Tuning a minibinder against a Paenibacillus N-acetyltransferase

The target is an N-acetyltransferase from Paenibacillus, or possibly one domain of it. Its binding site combines an acidic stretch, rich in aspartate and glutamate, with a more hydrophobic patch built around a proline and a tyrosine. The binder is a helical miniprotein of 68 residues. All structures and outcomes here were computed: each verdict came from a model's assessment of the interface, with no experiment behind it.

Target sequence: MDRIRKMNVEDASLIAGWQYPEPYDLYSMDGSEEDIAELLNGDYVSARDDEGRLIGFYCTGISARVPGGYEAGIYDDNTLIDFGLGMKPKLTGQGHGVRFVEEGMGYVQTVFPGRGMRLVVAAFNGRAIRVYEKIGFRSICSFISLVNGVETEFICMVNDNAQLAPNTP

Starting binder sequence: SASERAARVFLEVLLYMAQRLGSLAGAGPGFWASAFKEALRVLAREYELSEEEQRIIREEWAELRRSQ

This is the structural model for those sequences.
Amino acid sequence: MDRIRKMNVEDASLIAGWQYPEPYDLYSMDGSEEDIAELLNGDYVSARDDEGRLIGFYCTGISARVPGGYEAGIYDDNTLIDFGLGMKPKLTGQGHGVRFVEEGMGYVQTVFPGRGMRLVVAAFNGRAIRVYEKIGFRSICSFISLVNGVETEFICMVNDNAQLAPNTP
Amino acid sequence: SASERAARVFLEVLLYMAQRLGSLAGAGPGFWASAFKEALRVLAREYELSEEEQRIIREEWAELRRSQ
Repeated sequence: MDRIRKMNVEDASLIAGWQYPEPYDLYSMDGSEEDIAELLNGDYVSARDDEGRLIGFYCTGISARVPGGYEAGIYDDNTLIDFGLGMKPKLTGQGHGVRFVEEGMGYVQTVFPGRGMRLVVAAFNGRAIRVYEKIGFRSICSFISLVNGVETEFICMVNDNAQLAPNTP
Repeated sequence: SASERAARVFLEVLLYMAQRLGSLAGAGPGFWASAFKEALRVLAREYELSEEEQRIIREEWAELRRSQ
């Protein structure tokens, strides 16, 4: 079964309408044409379950970056692939996170073999942070950014390629 | 013309976003679209942009964001 597909307009429209409950609402889009166009920009893929149902998305590159990270200097390291993901809201918090992230990492390693990965996560999202740590991401720094006028801490996490693709045995 | 005015305001949208890059709200995938929408909302009100002018600006943004 093809579990990872190039983003299409139908999936992008569904994803753009997903609503996350507080405190995760900062990850919600609003279904606008801009959200759909961003999802269709070439950096995104959809993720599906064994029945072909949409369960999430992954993205790489500049689309996965958070503008506040530039001021923090986290994007100065060009050896890392920026990794972004989102799971369907109904599926979050139900024990699917590790597999979802592992499948996304596998996709990225297929496209960018031997490269380490970087992601940014809100510090309050302990559930996501624990999932990333289980898989081998480690926090390397944090920074403050405003979200709806409130200072919010974000954590930069990396998973280097030492575990995935050692250069020399 | 509507097209000319839209092009000029689009440049101001980009400047607005650049000036506020580190202070814009949002996290993770989709932030760029959210930052653009906020900038357009502010400047569309300031310049009293027509729906057609706003549509043109949104199309320019979508084209700029296209990576391939």

In the starting model, the binder's Leu21, Phe31 and Trp32 gathered around target Pro67, and Trp32 also hydrogen-bonded to the target backbone at Ile62 and Arg65. The binder's Lys37, Arg58 and Arg65 formed salt bridges along the acidic stretch. Each design below was made from the best design so far and compared with it.

Design 1. Ala62→Tyr was predicted to be favorable for binding. In the binder's third helix, the small alanine had only grazed target Ala37, whereas tyrosine packed against both Ala37 and Glu34. A broad ring can cover a methyl group and the hydrocarbon part of a glutamate, which probably explains the gain. Elsewhere, binder Pro29 gained a backbone hydrogen bond to target Tyr44, and binder Ser67 lost its hydrogen bond to target Asp43. The mutation was carried forward.

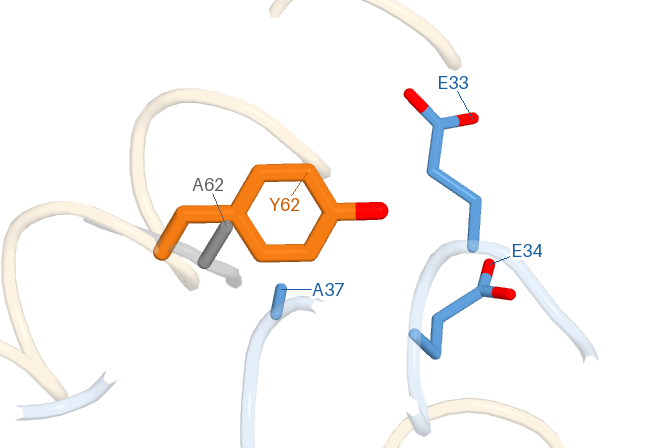
Ala62→Tyr beside target Glu33, Glu34 and Ala37, with the old side chain in gray, the new one in orange and target residues in blue. These views use one predicted model apiece and draw its polar contacts as dashes; the text goes by what most predictions agree on, which may be fewer bonds.

Design 2. For Lys37→Tyr, predicted binding went sharply downward. From the second helix, the lysine had formed salt bridges with target Asp30 and Asp35, hydrogen-bonded to Ser32 and rested against Glu34. With tyrosine, the model found no reliable placement for the binder. A bulky, neutral ring cannot balance clustered carboxylates, so lost charge, added bulk or both could have been responsible. Lys37 stayed.

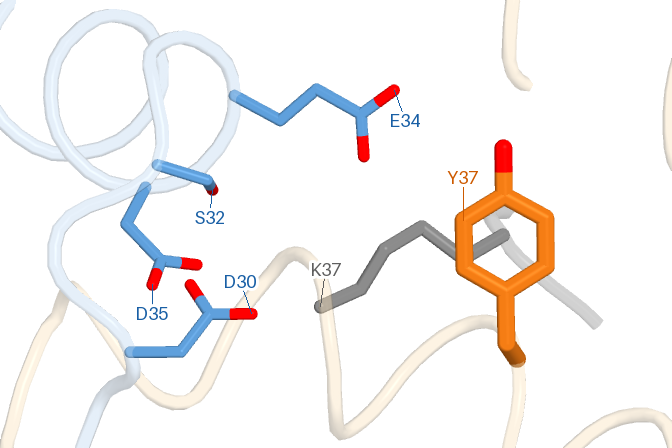
Lys37→Tyr with target Asp30, Ser32, Glu34 and Asp35.

Design 3. With Gly30→Pro in place, the modelled binder engaged the target better than the best design so far did. The glycine, in the loop just before the second helix, had hardly reached target Met29 and Asp35. Proline packed against both and against Glu38, and its ring may also have stiffened the entry to the helix. Binder Ala33 gained contact with Glu38 too, although binder Pro29 let go of target Tyr44. Pro30 was kept.

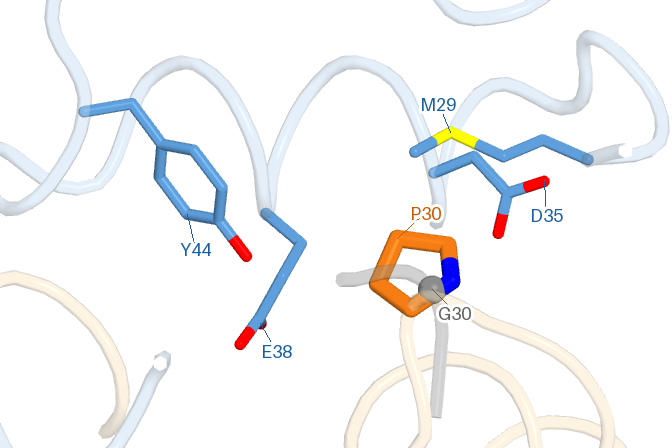
Gly30→Pro with target Met29, Asp35, Glu38 and Tyr44.

Design 4. Introducing Phe31→Tyr/Lys37→Phe/Arg65→Lys/Gln68→Met greatly lowered predicted binding, leaving no dependable model of the complex. Beforehand, binder Phe31 had packed against target Val66 and Pro67, binder Arg65 had paired with target Glu38, and the terminal Gln68 had brushed target Asn41 and Gly42. Replacing Lys37 with another aromatic residue is the likeliest cause, given design 2, but the other mutations could not be judged separately. None was retained.

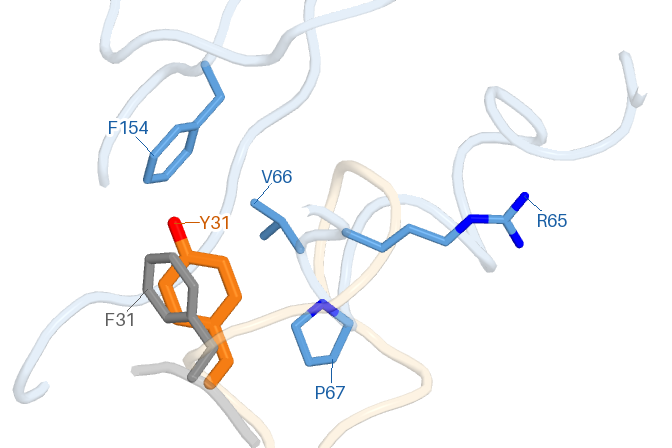
Phe31→Tyr, with the variant laid onto the earlier design's pose, near target Arg65, Val66, Pro67 and Phe154.

Design 5. Arg58→Lys was predicted to be about neutral for binding. The arginine, in the third helix, had formed a salt bridge with target Glu34, and lysine formed one too. Both carry a positive charge on a long, flexible arm, and either apparently served here. With no clear gain, Arg58 remained.

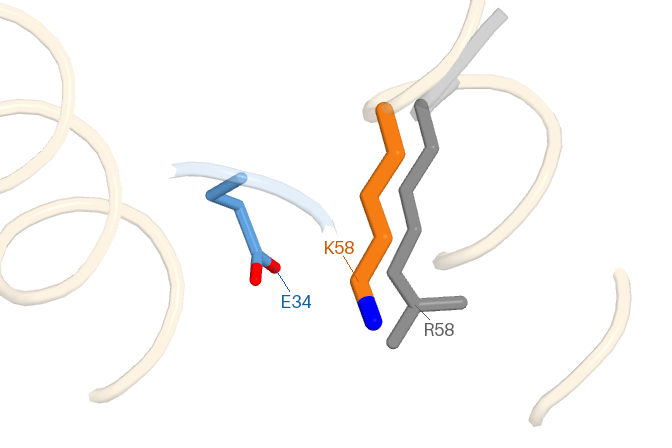
Arg58→Lys beside target Glu34.

Design 6. For Pro29→Val/Glu60→Leu, predicted binding moved upward. The loop proline had packed against target Tyr27, and valine kept that contact while adding Met29. Binder Ala25 also settled against target Pro67. Position 60, in the third helix, had no lasting contact with the target as either residue. Valine's hydrophobic fit offers the more direct explanation, but removing a negative charge from a binder facing an acidic surface might also have helped. Both mutations were carried forward.

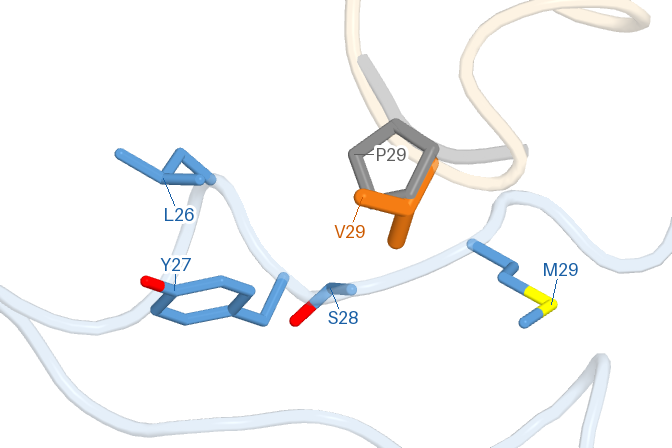
Pro29→Val with target Leu26, Tyr27, Ser28 and Met29.

Design 7. With Lys37→Asn in place, the target was predicted to be engaged far worse than by the best design so far. The lysine's links to target Asp30, Ser32 and Asp35 gave way to a complex that could not be modelled with confidence. Asparagine is small and polar, so aromatic bulk alone could not account for the losses at this position. Every replacement had lacked the positive charge, which was probably what mattered. The lysine was retained.

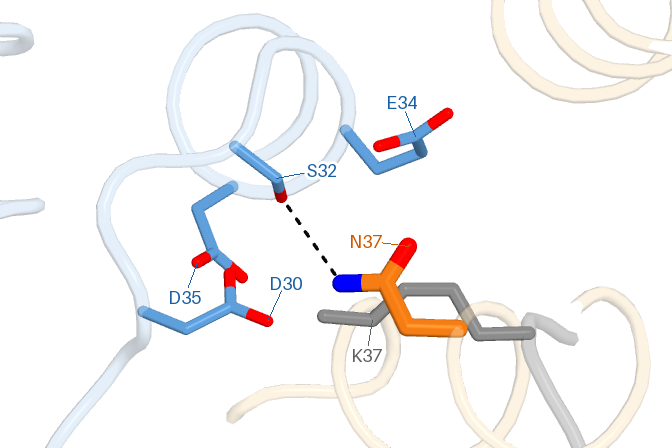
Lys37→Asn with target Asp30, Ser32, Glu34 and Asp35.

Design 8. Introducing Tyr62→Ala reduced predicted binding severely. The tyrosine had by now been lying across target Glu33, Glu34 and Ala37, and without it the binder had no convincing pose. This reversal supported the value of the ring. The starting binder had docked with alanine here, however, and the contacts do not explain why the later sequence depended so heavily on tyrosine. Tyr62 stayed.

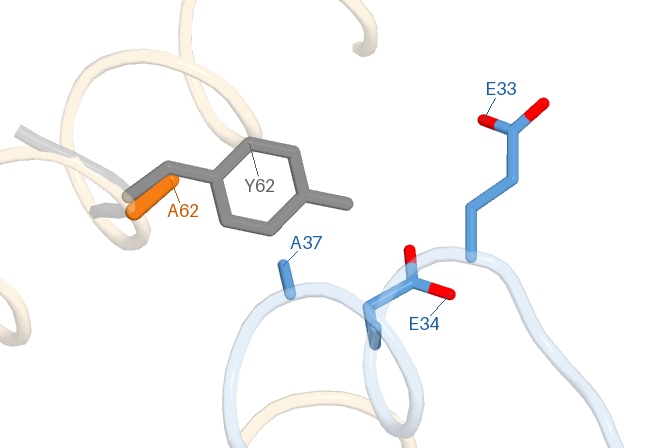
Tyr62→Ala with target Glu33, Glu34 and Ala37.

Design 9. Gly28→Ala was unfavorable for predicted binding. The loop glycine had made no consistent target contact, and alanine only skimmed target Tyr27 and Met29. Meanwhile, binder Ala25 left target Pro67, and binder Gly26 lost a backbone hydrogen bond with target Leu146. Glycine permits backbone angles that are difficult for other residues, so it may have let the loop present its neighbors to the target. The mutation was dropped.

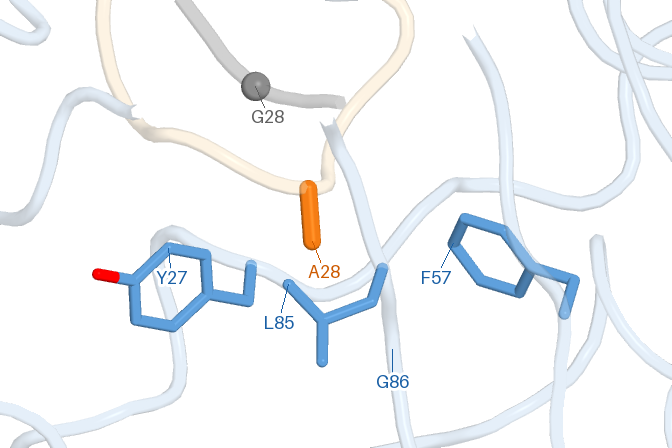
Gly28→Ala, with the old binder laid onto the new pose, near target Tyr27, Phe57, Leu85 and Gly86.

Design 10. For Leu21→His/Gln68→Lys, predicted binding fell steeply. Leu21, early in the binder's loop, had packed against target Pro67 and Tyr70, while Gln68 had lightly touched target Asp43. Neither replacement held a steady contact, and the binder shifted. Its Leu24 met Pro67 in place of Ala25, and its Gly26 lost the bond to target Leu146. The more polar histidine plausibly suited the hydrophobic patch poorly, though the mutations were not separated. Neither was kept.

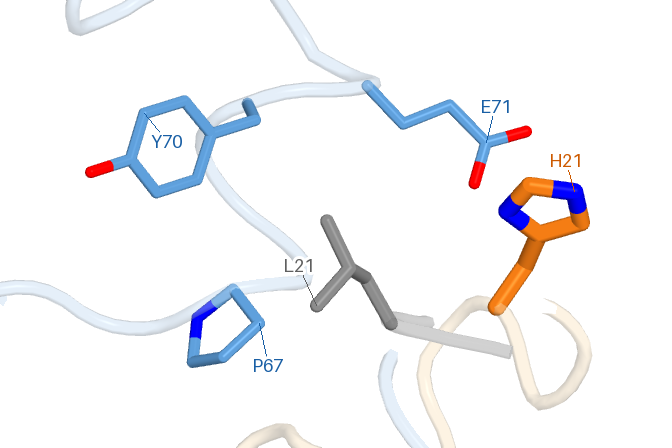
Leu21→His with target Pro67, Tyr70 and Glu71.

Design 11. With Pro30→Ala/Arg66→Phe in place, modelled engagement was far worse than for the best design so far. Alanine kept proline's contact with target Met29 but lost Asp35 and Glu38, and binder Val29 moved from target Tyr27 to Phe57. Near the binder's end, phenylalanine packed against target Asn41, which arginine had only brushed. The loss of proline fits the lesson of design 3, but removing a positive charge may have contributed. Both mutations were set aside.

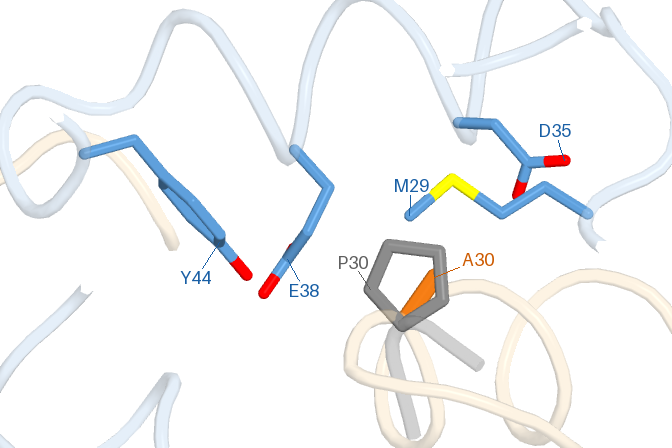
Pro30→Ala with target Met29, Asp35, Glu38 and Tyr44.

Design 12. Introducing Gly22→Asp/Gly26→Leu/Ala27→Lys/Phe31→Tyr raised predicted binding. Binder Gly26 had offered only a backbone hydrogen bond to target Leu146, whereas leucine packed among target Val66, Ser145, Val147 and Phe154, a largely hydrophobic group. Binder position 22 moved its backbone bond from target Ser145 to Leu146, although the aspartate sat near the like-charged target Glu71. Lys27, like the alanine before it, made only glancing contacts.

Tyr31 kept phenylalanine's packing on target Val66 and Pro67 and exchanged Phe154 for the target's Leu26, with which binder Val29 also gained a backbone hydrogen bond. The new leucine is an appealing explanation, but no mutation could be credited alone. All four were carried forward.

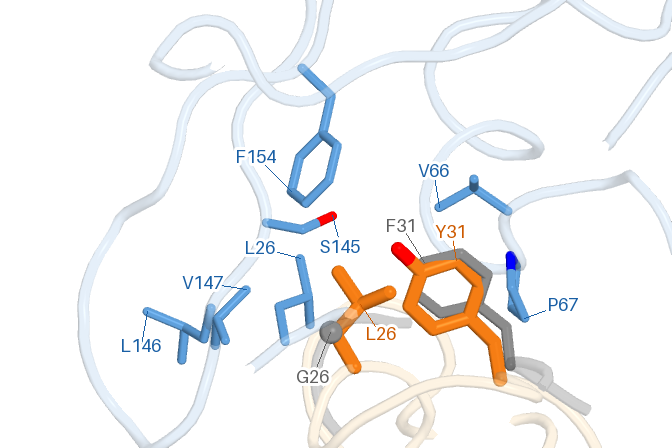
Gly26→Leu/Phe31→Tyr with target Leu26, Val66, Pro67, Ser145, Leu146, Val147 and Phe154.

Design 13. Tyr62→Ala, made in this new background, was strongly unfavorable for predicted binding. A pose was obtained this time, but alanine just grazed target Ala37 where tyrosine had covered Glu33, Glu34 and Ala37. The distant loop also rearranged: binder Asp22 and Ser23 lost target Leu146, which bonded to the backbone of binder Leu26 instead, and binder Ala25 left target Pro67. The ring may therefore have helped to seat the whole binder. Tyr62 was again retained.

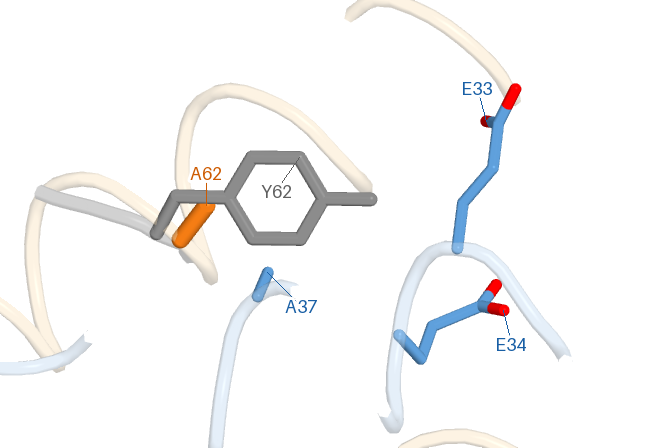
Tyr62→Ala beside target Glu33, Glu34 and Ala37.

Design 14. For Ala33→Tyr, predicted binding dropped sharply. The alanine, in the second helix, had fitted against target Glu34 and Glu38, and with tyrosine no trustworthy complex emerged. The mutation that had helped at position 62 probably lacked room here, since even a methyl group already packed against the target. Ala33 stayed.

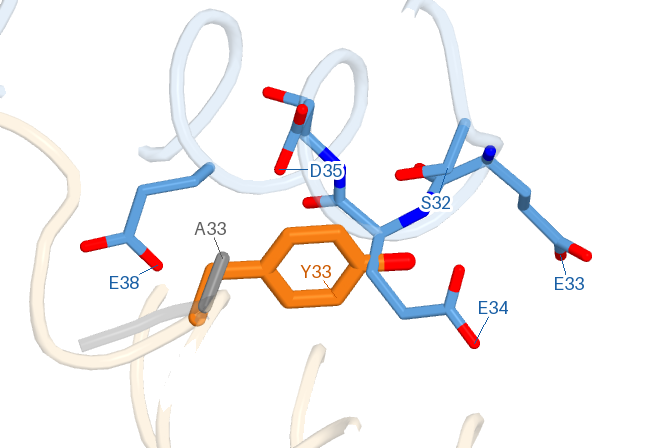
Ala33→Tyr, with the variant laid onto the earlier design's pose, near target Ser32, Glu33, Glu34, Asp35 and Glu38.

Design 15. With Leu26→Ile/Pro30→Leu in place, the binder was predicted to engage the target less well than the best design so far. Isoleucine kept target Val147 and made backbone hydrogen bonds with Leu146 and Asn148, but gave up packing on Val66, Ser145 and Phe154. Leu30 kept proline's partners and added target Leu39 and Tyr44, while binder Asp22, Ser23 and Ala25 lost contacts. Isoleucine's different branching or the loss of proline's rigidity may have reshaped the loop, outweighing the new contacts. Neither mutation was adopted.

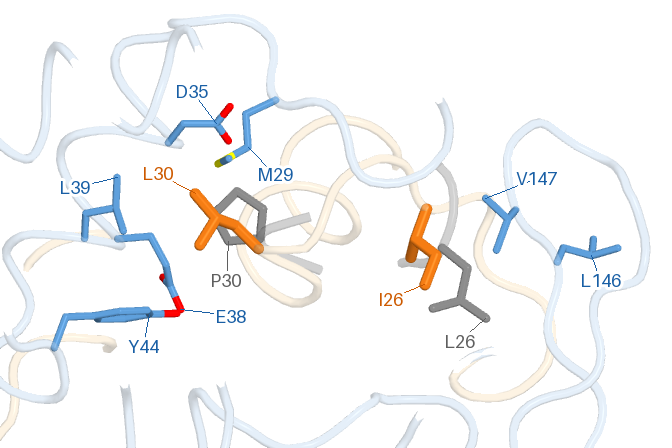
Leu26→Ile/Pro30→Leu with target Met29, Asp35, Glu38, Leu39, Tyr44, Leu146 and Val147.

Design 16. Introducing Leu21→Glu caused a large fall in predicted binding. Leucine had packed against target Pro67 and shared a backbone hydrogen bond with Gly68, while glutamate scarcely touched Pro67. Binder Ser23, Ala25 and Val29 lost contacts too. Nearby target Glu71 may have repelled the carboxylate, but a need for hydrophobic packing would explain both this result and the histidine in design 10. Leu21 remained.

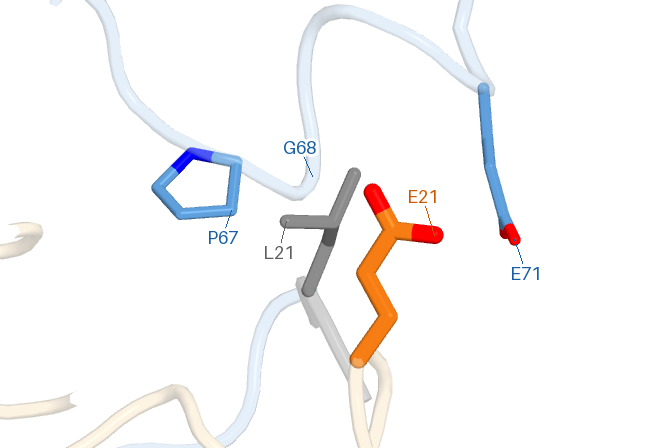
Leu21→Glu with target Pro67, Gly68 and Glu71.

Design 17. Leu26→Glu was predicted to be unfavorable for binding. The binder's leucine had nestled among target Val66, Ser145, Val147 and Phe154, whereas glutamate made only a backbone hydrogen bond with Asn148. Binder Leu24 replaced Ala25 against target Pro67. Burying a charge among nonpolar groups is costly, and since isoleucine had also lost much of this packing, shape probably mattered as well. The mutation was discarded.

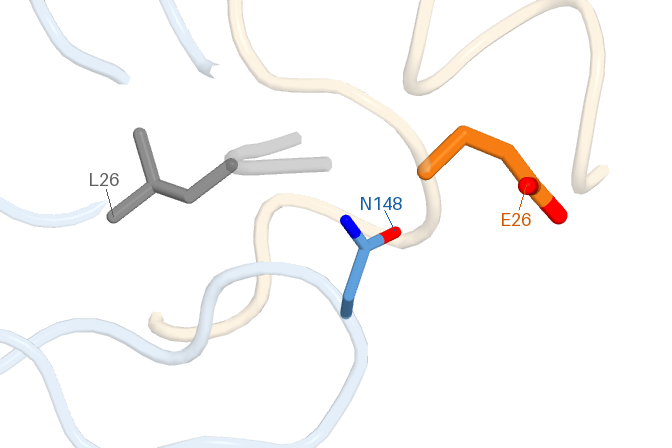
Leu26→Glu, with the old binder laid onto the new pose, near target Asn148.

Design 12 was the best overall, with a confidently modelled interface and far better predicted binding than the start. It carried Gly22→Asp/Gly26→Leu/Ala27→Lys/Pro29→Val/Gly30→Pro/Phe31→Tyr/Glu60→Leu/Ala62→Tyr.

Final binder sequence: SASERAARVFLEVLLYMAQRLDSLALKGVPYWASAFKEALRVLAREYELSEEEQRIIRELWYELRRSQ

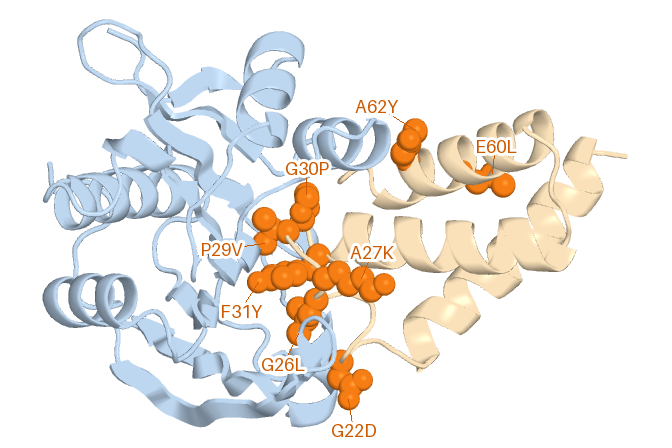
The final complex, with the target in pale blue, the binder in pale orange and side chains that differ from the start as orange spheres.

Along the target's acidic stretch, the predictions favor a binder with positively charged Lys37 between target Asp30 and Asp35, aromatic Tyr62 across target Glu33, Glu34 and Ala37, and a small residue at position 33. Binder position 58 accepts arginine or lysine. On the hydrophobic side, they favor binder Leu21 against target Pro67 and binder Leu26 against target Val66, Val147 and Phe154, with flexible Gly28 and rigid Pro30 in the same loop.

Binder Val29 and Tyr31 pack against the target but were tested only alongside other mutations, as was the replacement of Arg65. Trp32 and Phe36 also contribute contacts and were never varied. The predictions argue against removing the charge at binder position 37, trimming 62 to alanine, putting a bulky ring at 33, giving 28 a side chain, or placing an acidic residue at 21 or 26.